# A helical minibinder against an Alloscardovia oxidoreductase

The target is an NAD(P)H-dependent oxidoreductase from Alloscardovia, or possibly one domain of it.

Target sequence: MTKILMVVGSQRRNGFNDQLAHTIAQRIGDRAEVSFLDYSELPLINQDIEFPTPDSVSALRKAFSDADGVWFVTPVYNGSFSPQAKNIIDWVSRAPELGGDRTSALSFGTKATFSSASGHHESGQAMLSNLAGVAEFTGMDVLKDNMFHHELTSEWATNEVVLSEEELTALDEQIVAFLNKIA

The site has two neighboring parts. A target helix presents D55, S58, R61, K62 and S65, and runs into A67 and D68. Beside it, a loop carries P96, E97, D101, R102, T103, S104, L106, F108 and G109 toward the strand residues T110 and K111. The binder, 90 residues long, meets this surface with two helices.

Starting binder sequence: SERIELLKEKIDVLTDKLFKIAKKKWRKKFAIMDIKKEAKKKGEELSEESKKEIEELEEEIEVVSKEIAELDAELTALEAQLAEAEAAEN

Modelled complex:
Amino acid sequence: MTKILMVVGSQRRNGFNDQLAHTIAQRIGDRAEVSFLDYSELPLINQDIEFPTPDSVSALRKAFSDADGVWFVTPVYNGSFSPQAKNIIDWVSRAPELGGDRTSALSFGTKATFSSASGHHESGQAMLSNLAGVAEFTGMDVLKDNMFHHELTSEWATNEVVLSEEELTALDEQIVAFLNKIA
Amino acid sequence: SERIELLKEKIDVLTDKLFKIAKKKWRKKFAIMDIKKEAKKKGEELSEESKKEIEELEEEIEVVSKEIAELDAELTALEAQLAEAEAAEN
Repeated sequence: MTKILMVVGSQRRNGFNDQLAHTIAQRIGDRAEVSFLDYSELPLINQDIEFPTPDSVSALRKAFSDADGVWFVTPVYNGSFSPQAKNIIDWVSRAPELGGDRTSALSFGTKATFSSASGHHESGQAMLSNLAGVAEFTGMDVLKDNMFHHELTSEWATNEVVLSEEELTALDEQIVAFLNKIA
Repeated sequence: SERIELLKEKIDVLTDKLFKIAKKKWRKKFAIMDIKKEAKKKGEELSEESKKEIEELEEEIEVVSKEIAELDAELTALEAQLAEAEAAEN
């Protein structure tokens, strides 16, 4: 069965991007097995600790290796993606062994796509474009078409992400495109 | 141009192939790690059956590593050709 790894770029419980990621998983349904990355023990990237490989880094690499595609869902912080999303990308871009070439990094050829919920649509779309470029630089095979962004409005008061029918249709387009890419 | 589009298509196909082979290598490496972790968790030395399984996986990894190196060399050459073609159009 096709396996999709969700990477939520915020660790805030029931945060907006966590809710969006769960909505994406619900819409995918039984067309893929969706799992959520647990990176709670992942240290900040630091060349001094790359070897011996920390257990949390090995677990991250295994999660990427097991997935057919990876779907990042991140907030916008200061016009950019979260430090958590960057740190995950940075770790998977590193060669797991001394002297490893580019093909040894788990980022190499990983099929990925990106979505976001944030307070401003245009800056969210700009962030998604930049994030896809960063991932592509590390060797990821990114789906740039149809990257869904949800603009938060009433959610600041309700703390509940709700997508319109038009938004659900747009999200479904990204889902179909990504399932086709990773098949 | 037609040359640039052809090079991009070749690169896309080869990258997908190389990604699939690289994942095979990673899954074999994780299989070895799992065998070793299980023995260590139980406080046991590796059985002869486990040693044989690890040896077989290591041989497969060597074969796959050679295939990866050959395909990556071809990919690198295509990427250089694409960079040349794109520079010539400026």

All structures and outcomes here are a model's predictions, not experimental measurements. Each variant is built on, and compared with, the best design so far, called the incumbent.

## The strand and the loop around target F108

The first substitution is F19→W, on the binder's first helix, where phenylalanine rests against target G109 and T110. Predicted affinity is higher, and this variant becomes the incumbent. Tryptophan keeps those contacts and extends to target D68 and K111, while binder K23 gains a salt bridge to target D68. The larger ring probably covers more of this surface.

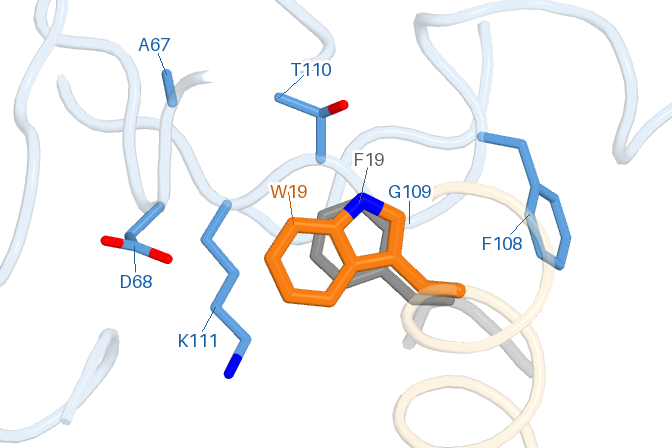
F19→W beside target D68, G109, T110 and K111, with the old side chain gray, the new one orange and target residues blue. Here and below, any dashes link polar atoms that lie close in one sampled model; a bond that most other predictions lack is treated as absent in the text.

One turn away, T15→I replaces a threonine that only grazes target F108 and G109. The change is computed to be unfavorable and is dropped. Isoleucine does pack against target F108, but binder L18 loses that ring, and binder L18 and I68 both leave target T103. The new contact may come at the expense of existing packing.

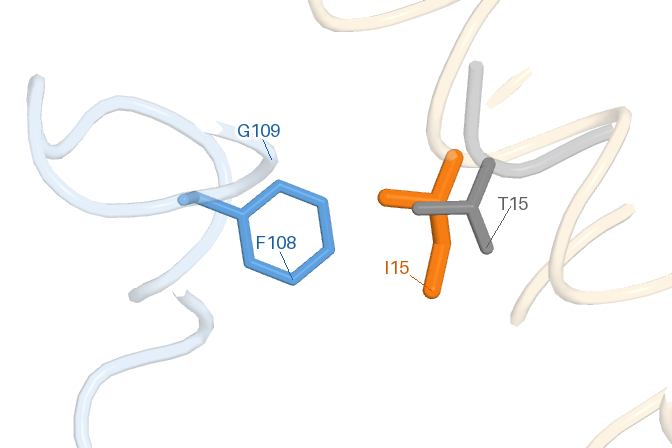
T15→I near target F108 and G109.

On the second helix, L75→S shortens a leucine that lies against target R102. Predicted affinity is much lower, and the model cannot place the binder with confidence. A small polar side chain presumably cannot replace leucine's nonpolar bulk, whether against the target or within the binder.

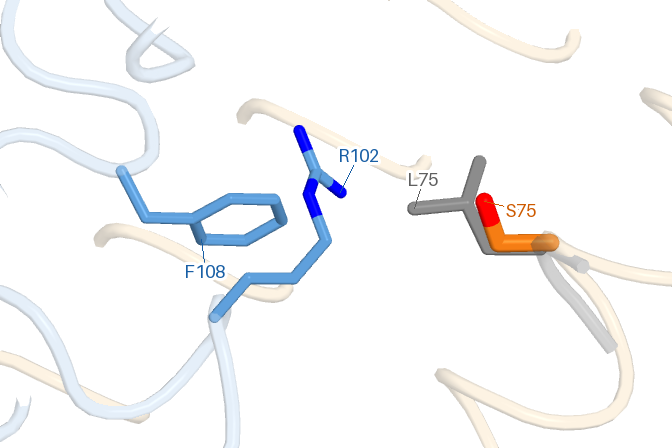
L75→S with target R102 and F108.

## The polar loop around target T103

A22→Q and M33→R alter first-helix residues that merely brush target T103 and S58, respectively. The pair is predicted to be tolerated, with no clear gain, so the incumbent stays. Glutamine hydrogen-bonds to the side chain and backbone of target T103, and arginine pairs with target D55. Losses elsewhere, including the salt bridge from binder K23 to target D68, may offset these additions.

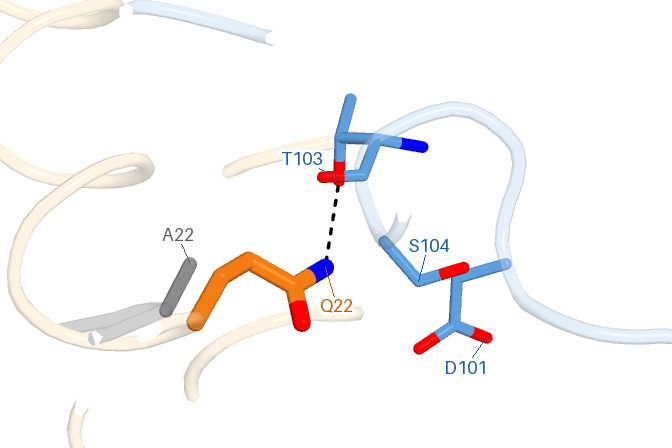
A22→Q beside target D101, T103 and S104.

E70→V and D72→A remove two acids from the second helix. Binder E70 has no lasting target contact, whereas D72 forms a salt bridge with target R102 and sits near the like-charged target D101. This variant underperforms in silico. Valine also stays clear of the target, and alanine scarcely reaches the loop. The missing salt bridge is a plausible cause, though an effect of valine on the helix cannot be excluded.

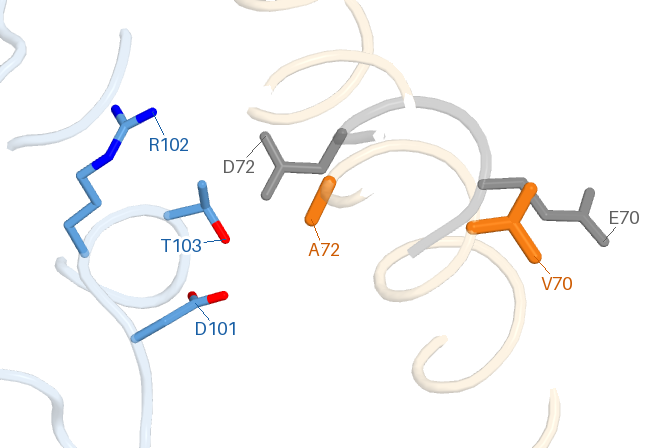
D72→A and E70→V, shown with target D101, R102 and T103.

## Between the target's helix and loop

W26→Y comes with K40→E and E59→A. Binder W26 packs against target P96, S104 and L106 and hydrogen-bonds to the S104 backbone, while the other two positions make no stable target contact. Predicted affinity is lower, and the set is discarded. Tyrosine preserves the ring's contacts and adds a hydrogen bond to the backbone of target T103, and the other new residues remain off the interface. The contacts do not explain the decline.

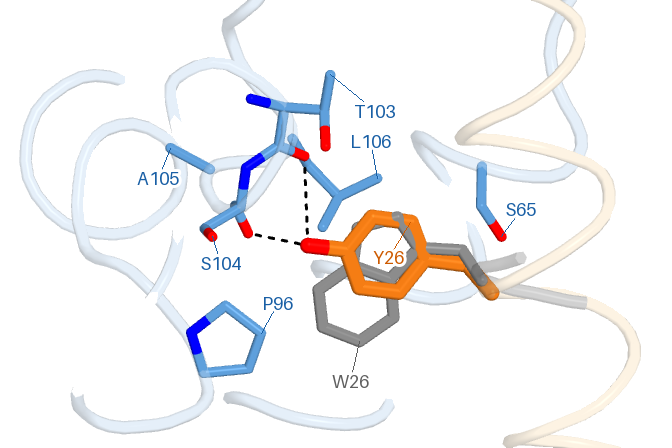
W26→Y among target P96, T103, S104 and L106.

W26→Y is next paired with W19→K. The outgoing tryptophans lie against target P96, S104 and L106, and against target D68 and G109 through K111, respectively. The combination is predicted to be advantageous, and both substitutions enter the incumbent. Lysine hydrogen-bonds to target T110 and to the backbone of L106 and F108, whose carbonyls would suit its ammonium group. Tyrosine now bridges target R61 and S65 on the helix and P96 and L106 on the loop. Either change, or both, could account for the gain.

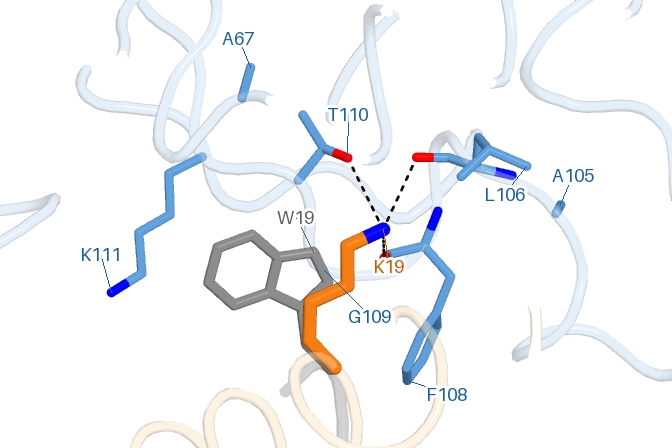
W19→K near target L106, F108, G109 and T110.

L18→P, K19→H and L75→R come together. Both binder leucines touch target F108, L18 also meets target T103, and K19 holds the hydrogen bonds just described. The set is predicted to be severely damaging, with no reliable binding pose. Proline may disrupt the first helix, histidine lacks lysine's reach, and arginine brings positive charge near target R102, but their effects cannot be separated.

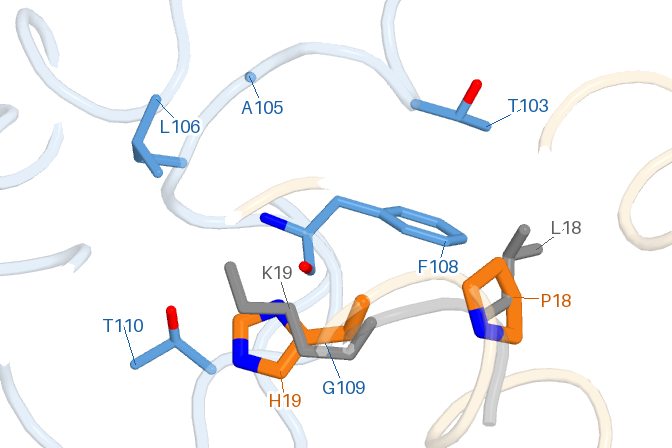
K19→H and L18→P with target T103, L106, F108 and T110.

## The charged borders of the site

K23→I and D72→N each remove a charge. Binder K23 lies along target S65 and hydrogen-bonds to the A67 backbone, while binder D72 pairs with target R102 and touches T103. The pair is computed to be unfavorable. Isoleucine retains only the S65 packing, and asparagine exchanges the salt bridge for hydrogen bonds to target D101 and T103. Relieving the repulsion with D101 apparently does not cover the combined losses.

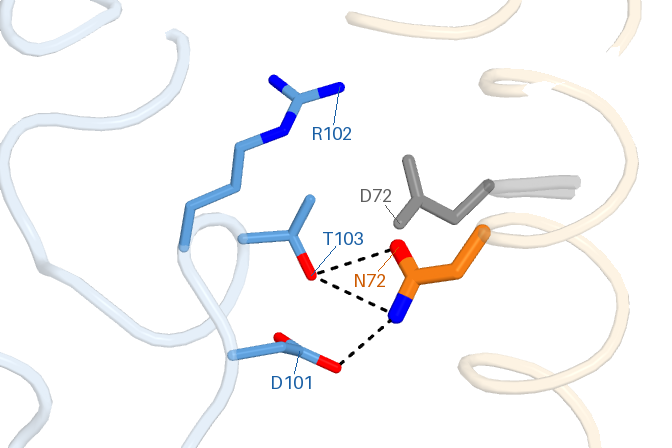
D72→N beside target D101, R102 and T103.

K19→I and K23→R replace the binder lysines that hydrogen-bond to the target backbone, the former at L106 and F108 and the latter at A67. This variant underperforms badly in silico. Isoleucine packs on target F108 and G109 without any hydrogen bond, and arginine turns to target T110. The salt bridge from binder D16 to target K111 also disappears. Losing both backbone anchors is a likely explanation.

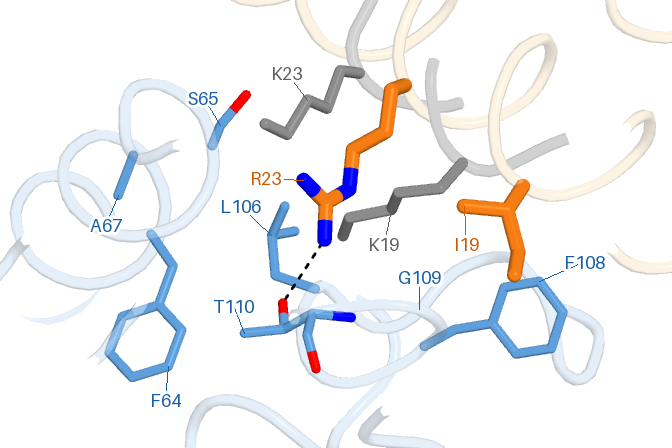
K19→I and K23→R with target S65, A67, F108, G109 and T110.

R27→Y, F30→E and D72→W span both helices. Binder R27 hydrogen-bonds to the backbone of target S65, F30 packs against target S58 and K62, and D72 pairs with target R102. Predicted affinity is far lower. Tyrosine hydrogen-bonds to target S65 and D66, and tryptophan lies against target R102, T103 and F108, but glutamate finds no steady partner. The added contacts seem not to repay the lost phenyl packing and salt bridge.

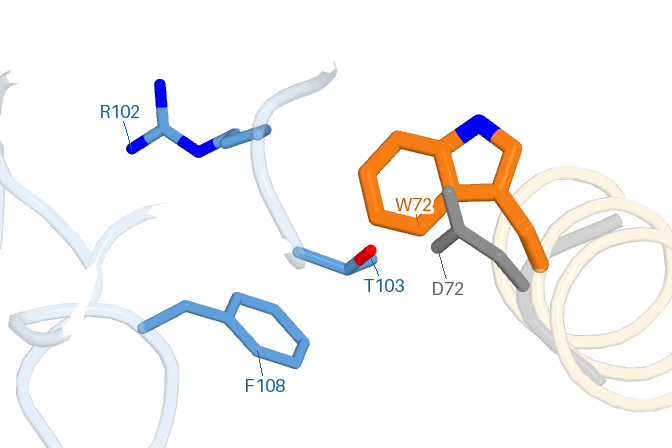
D72→W against target R102, T103 and F108.

## Side chains across the loop and helix faces

K19→W and Y26→W restore the earlier tryptophans, alongside D72→A. The outgoing residues supply hydrogen bonds around target F108, packing from target R61 to L106, and the salt bridge to target R102, respectively. The set is computed to be strongly unfavorable. Binder W19 regains its former contacts, W26 touches only target S65 and L106, and A72 hardly meets the loop. Undoing an advantageous pair probably compounds the loss of the salt bridge.

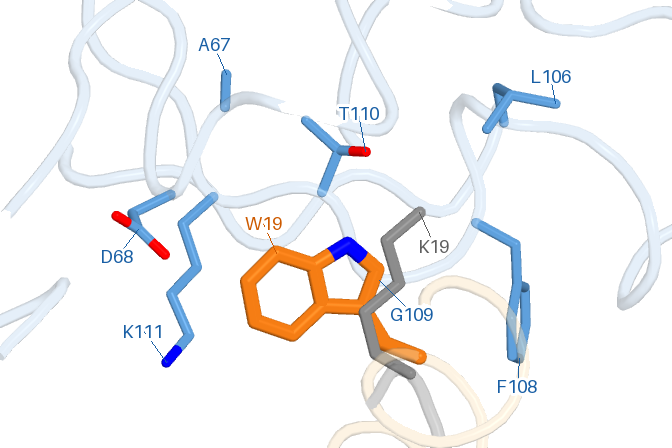
K19→W with target D68, F108, G109, T110 and K111.

Y26→R, F30→E and E79→F alter the two binder rings facing the target helix and a glutamate paired with target R102. Predicted affinity falls sharply, and no dependable pose emerges. Charged side chains may be poor replacements for rings lying on the aliphatic stems of target R61 and K62, and phenylalanine cannot keep the salt bridge.

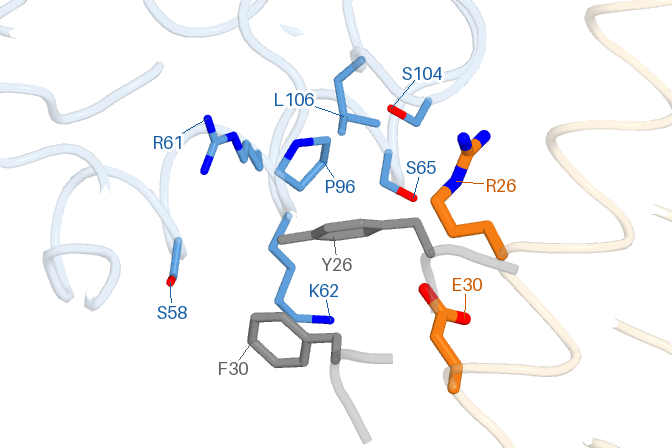
Y26→R and F30→E with target S58, R61, K62, S65 and P96.

L18→I, L75→A and E79→D are chemically modest changes to the binder leucines on target F108 and the glutamate on target R102. Together they are predicted to be very damaging, and the binder's placement becomes uncertain. Branching near the backbone at 18 and shorter reach at 75 and 79 could each loosen the fit. The result echoes L75→S without isolating that position.

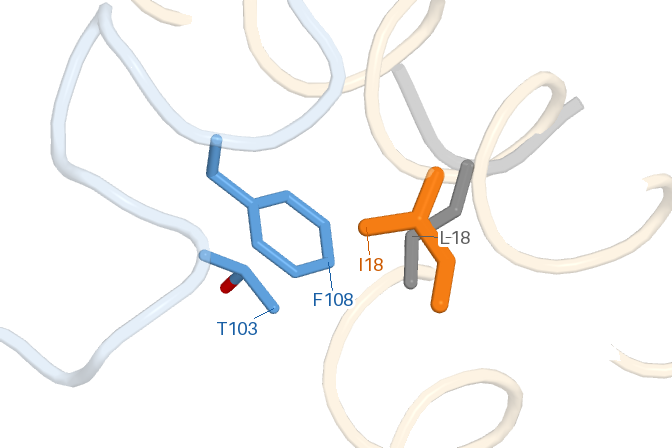
L18→I beside target T103 and F108.

K19→W is now combined with A22→Q and K40→E. Binder K19 hydrogen-bonds to target L106, F108 and T110, A22 grazes target T103, and K40 has no steady partner. The variant outperforms the incumbent in silico and replaces it with all three substitutions. Tryptophan covers target D68 and G109 through K111, now also hydrogen-bonding to T110. Glutamine hydrogen-bonds to target T103 and packs against S104, while glutamate stays off the target. Binder K25 gains a salt bridge to target D101, and binder Y26 reaches target S58 and K62. Each substitution has appeared in a variant that failed to improve, so the benefit probably depends on context, perhaps including the tyrosine at 26.

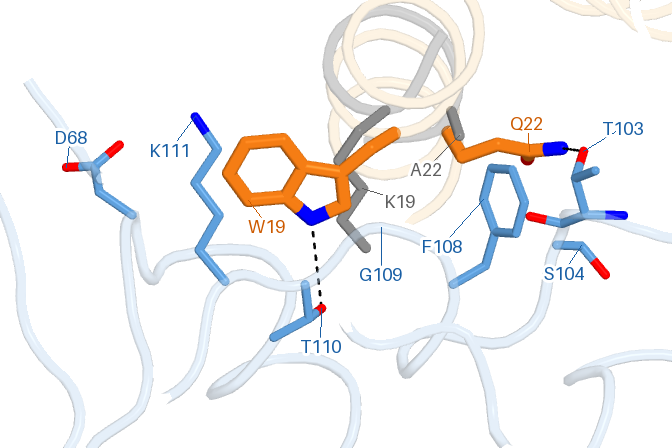
K19→W and A22→Q with target D68, T103, S104, G109, T110 and K111.

K23→E and K37→R change the lysine at target S65 and A67 and another that pairs with target D55. Predicted affinity is much lower, with no trustworthy pose, and the incumbent stands. Charge reversal at 23 is the likelier cause, since glutamate cannot donate a hydrogen bond to a backbone carbonyl and would approach target D66 and D68. Arginine at 37 keeps its charge but is not tested alone.

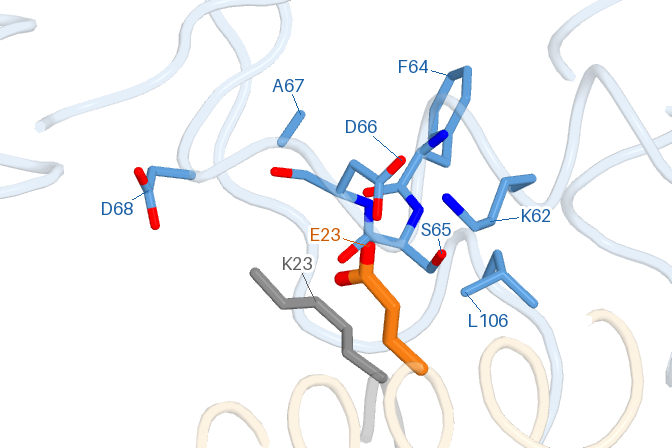
K23→E, laid onto the earlier design's pose, near target S65, D66, A67 and D68.

## What the target asks of a binder

The best design carries F19→W, A22→Q, W26→Y and K40→E. Its predicted affinity is far higher than that of the start, and its interface is modelled with confidence.

Final binder sequence: SERIELLKEKIDVLTDKLWKIQKKKYRKKFAIMDIKKEAEKKGEELSEESKKEIEELEEEIEVVSKEIAELDAELTALEAQLAEAEAAEN

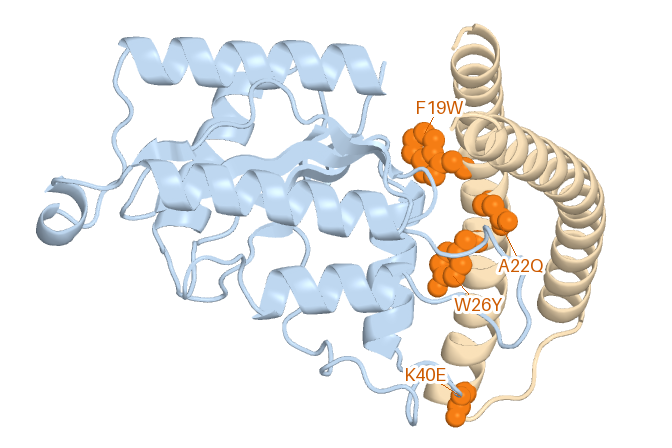
The final complex, with the target pale blue, the binder pale orange and side chains that differ from the start as orange spheres.

The predictions favor a first helix that combines broad packing with hydrogen bonds to the target backbone. Binder position 19 suits tryptophan across the strand or, in another context, lysine directed at the loop backbone. The best design pairs that tryptophan with glutamine at 22, facing target T103, and keeps aromatic rings at 26 and 30 against the target helix. Leucines at binder 18 and 75 flank target F108, with the clearest evidence for retaining the one at 75.

Around this packing, the predictions favor keeping lysine at binder 23 and the acids at 72 and 79 that engage target R102, although these positions are only tested alongside other substitutions. Binder D16, K25, K29 and K37 complement target K111, D101, E97 and D55, respectively. The models argue against isoleucine at 15 and shrinking 75, and more tentatively against proline at 18 or acids at 23 and 30. New contacts appear to help little when they displace existing ones.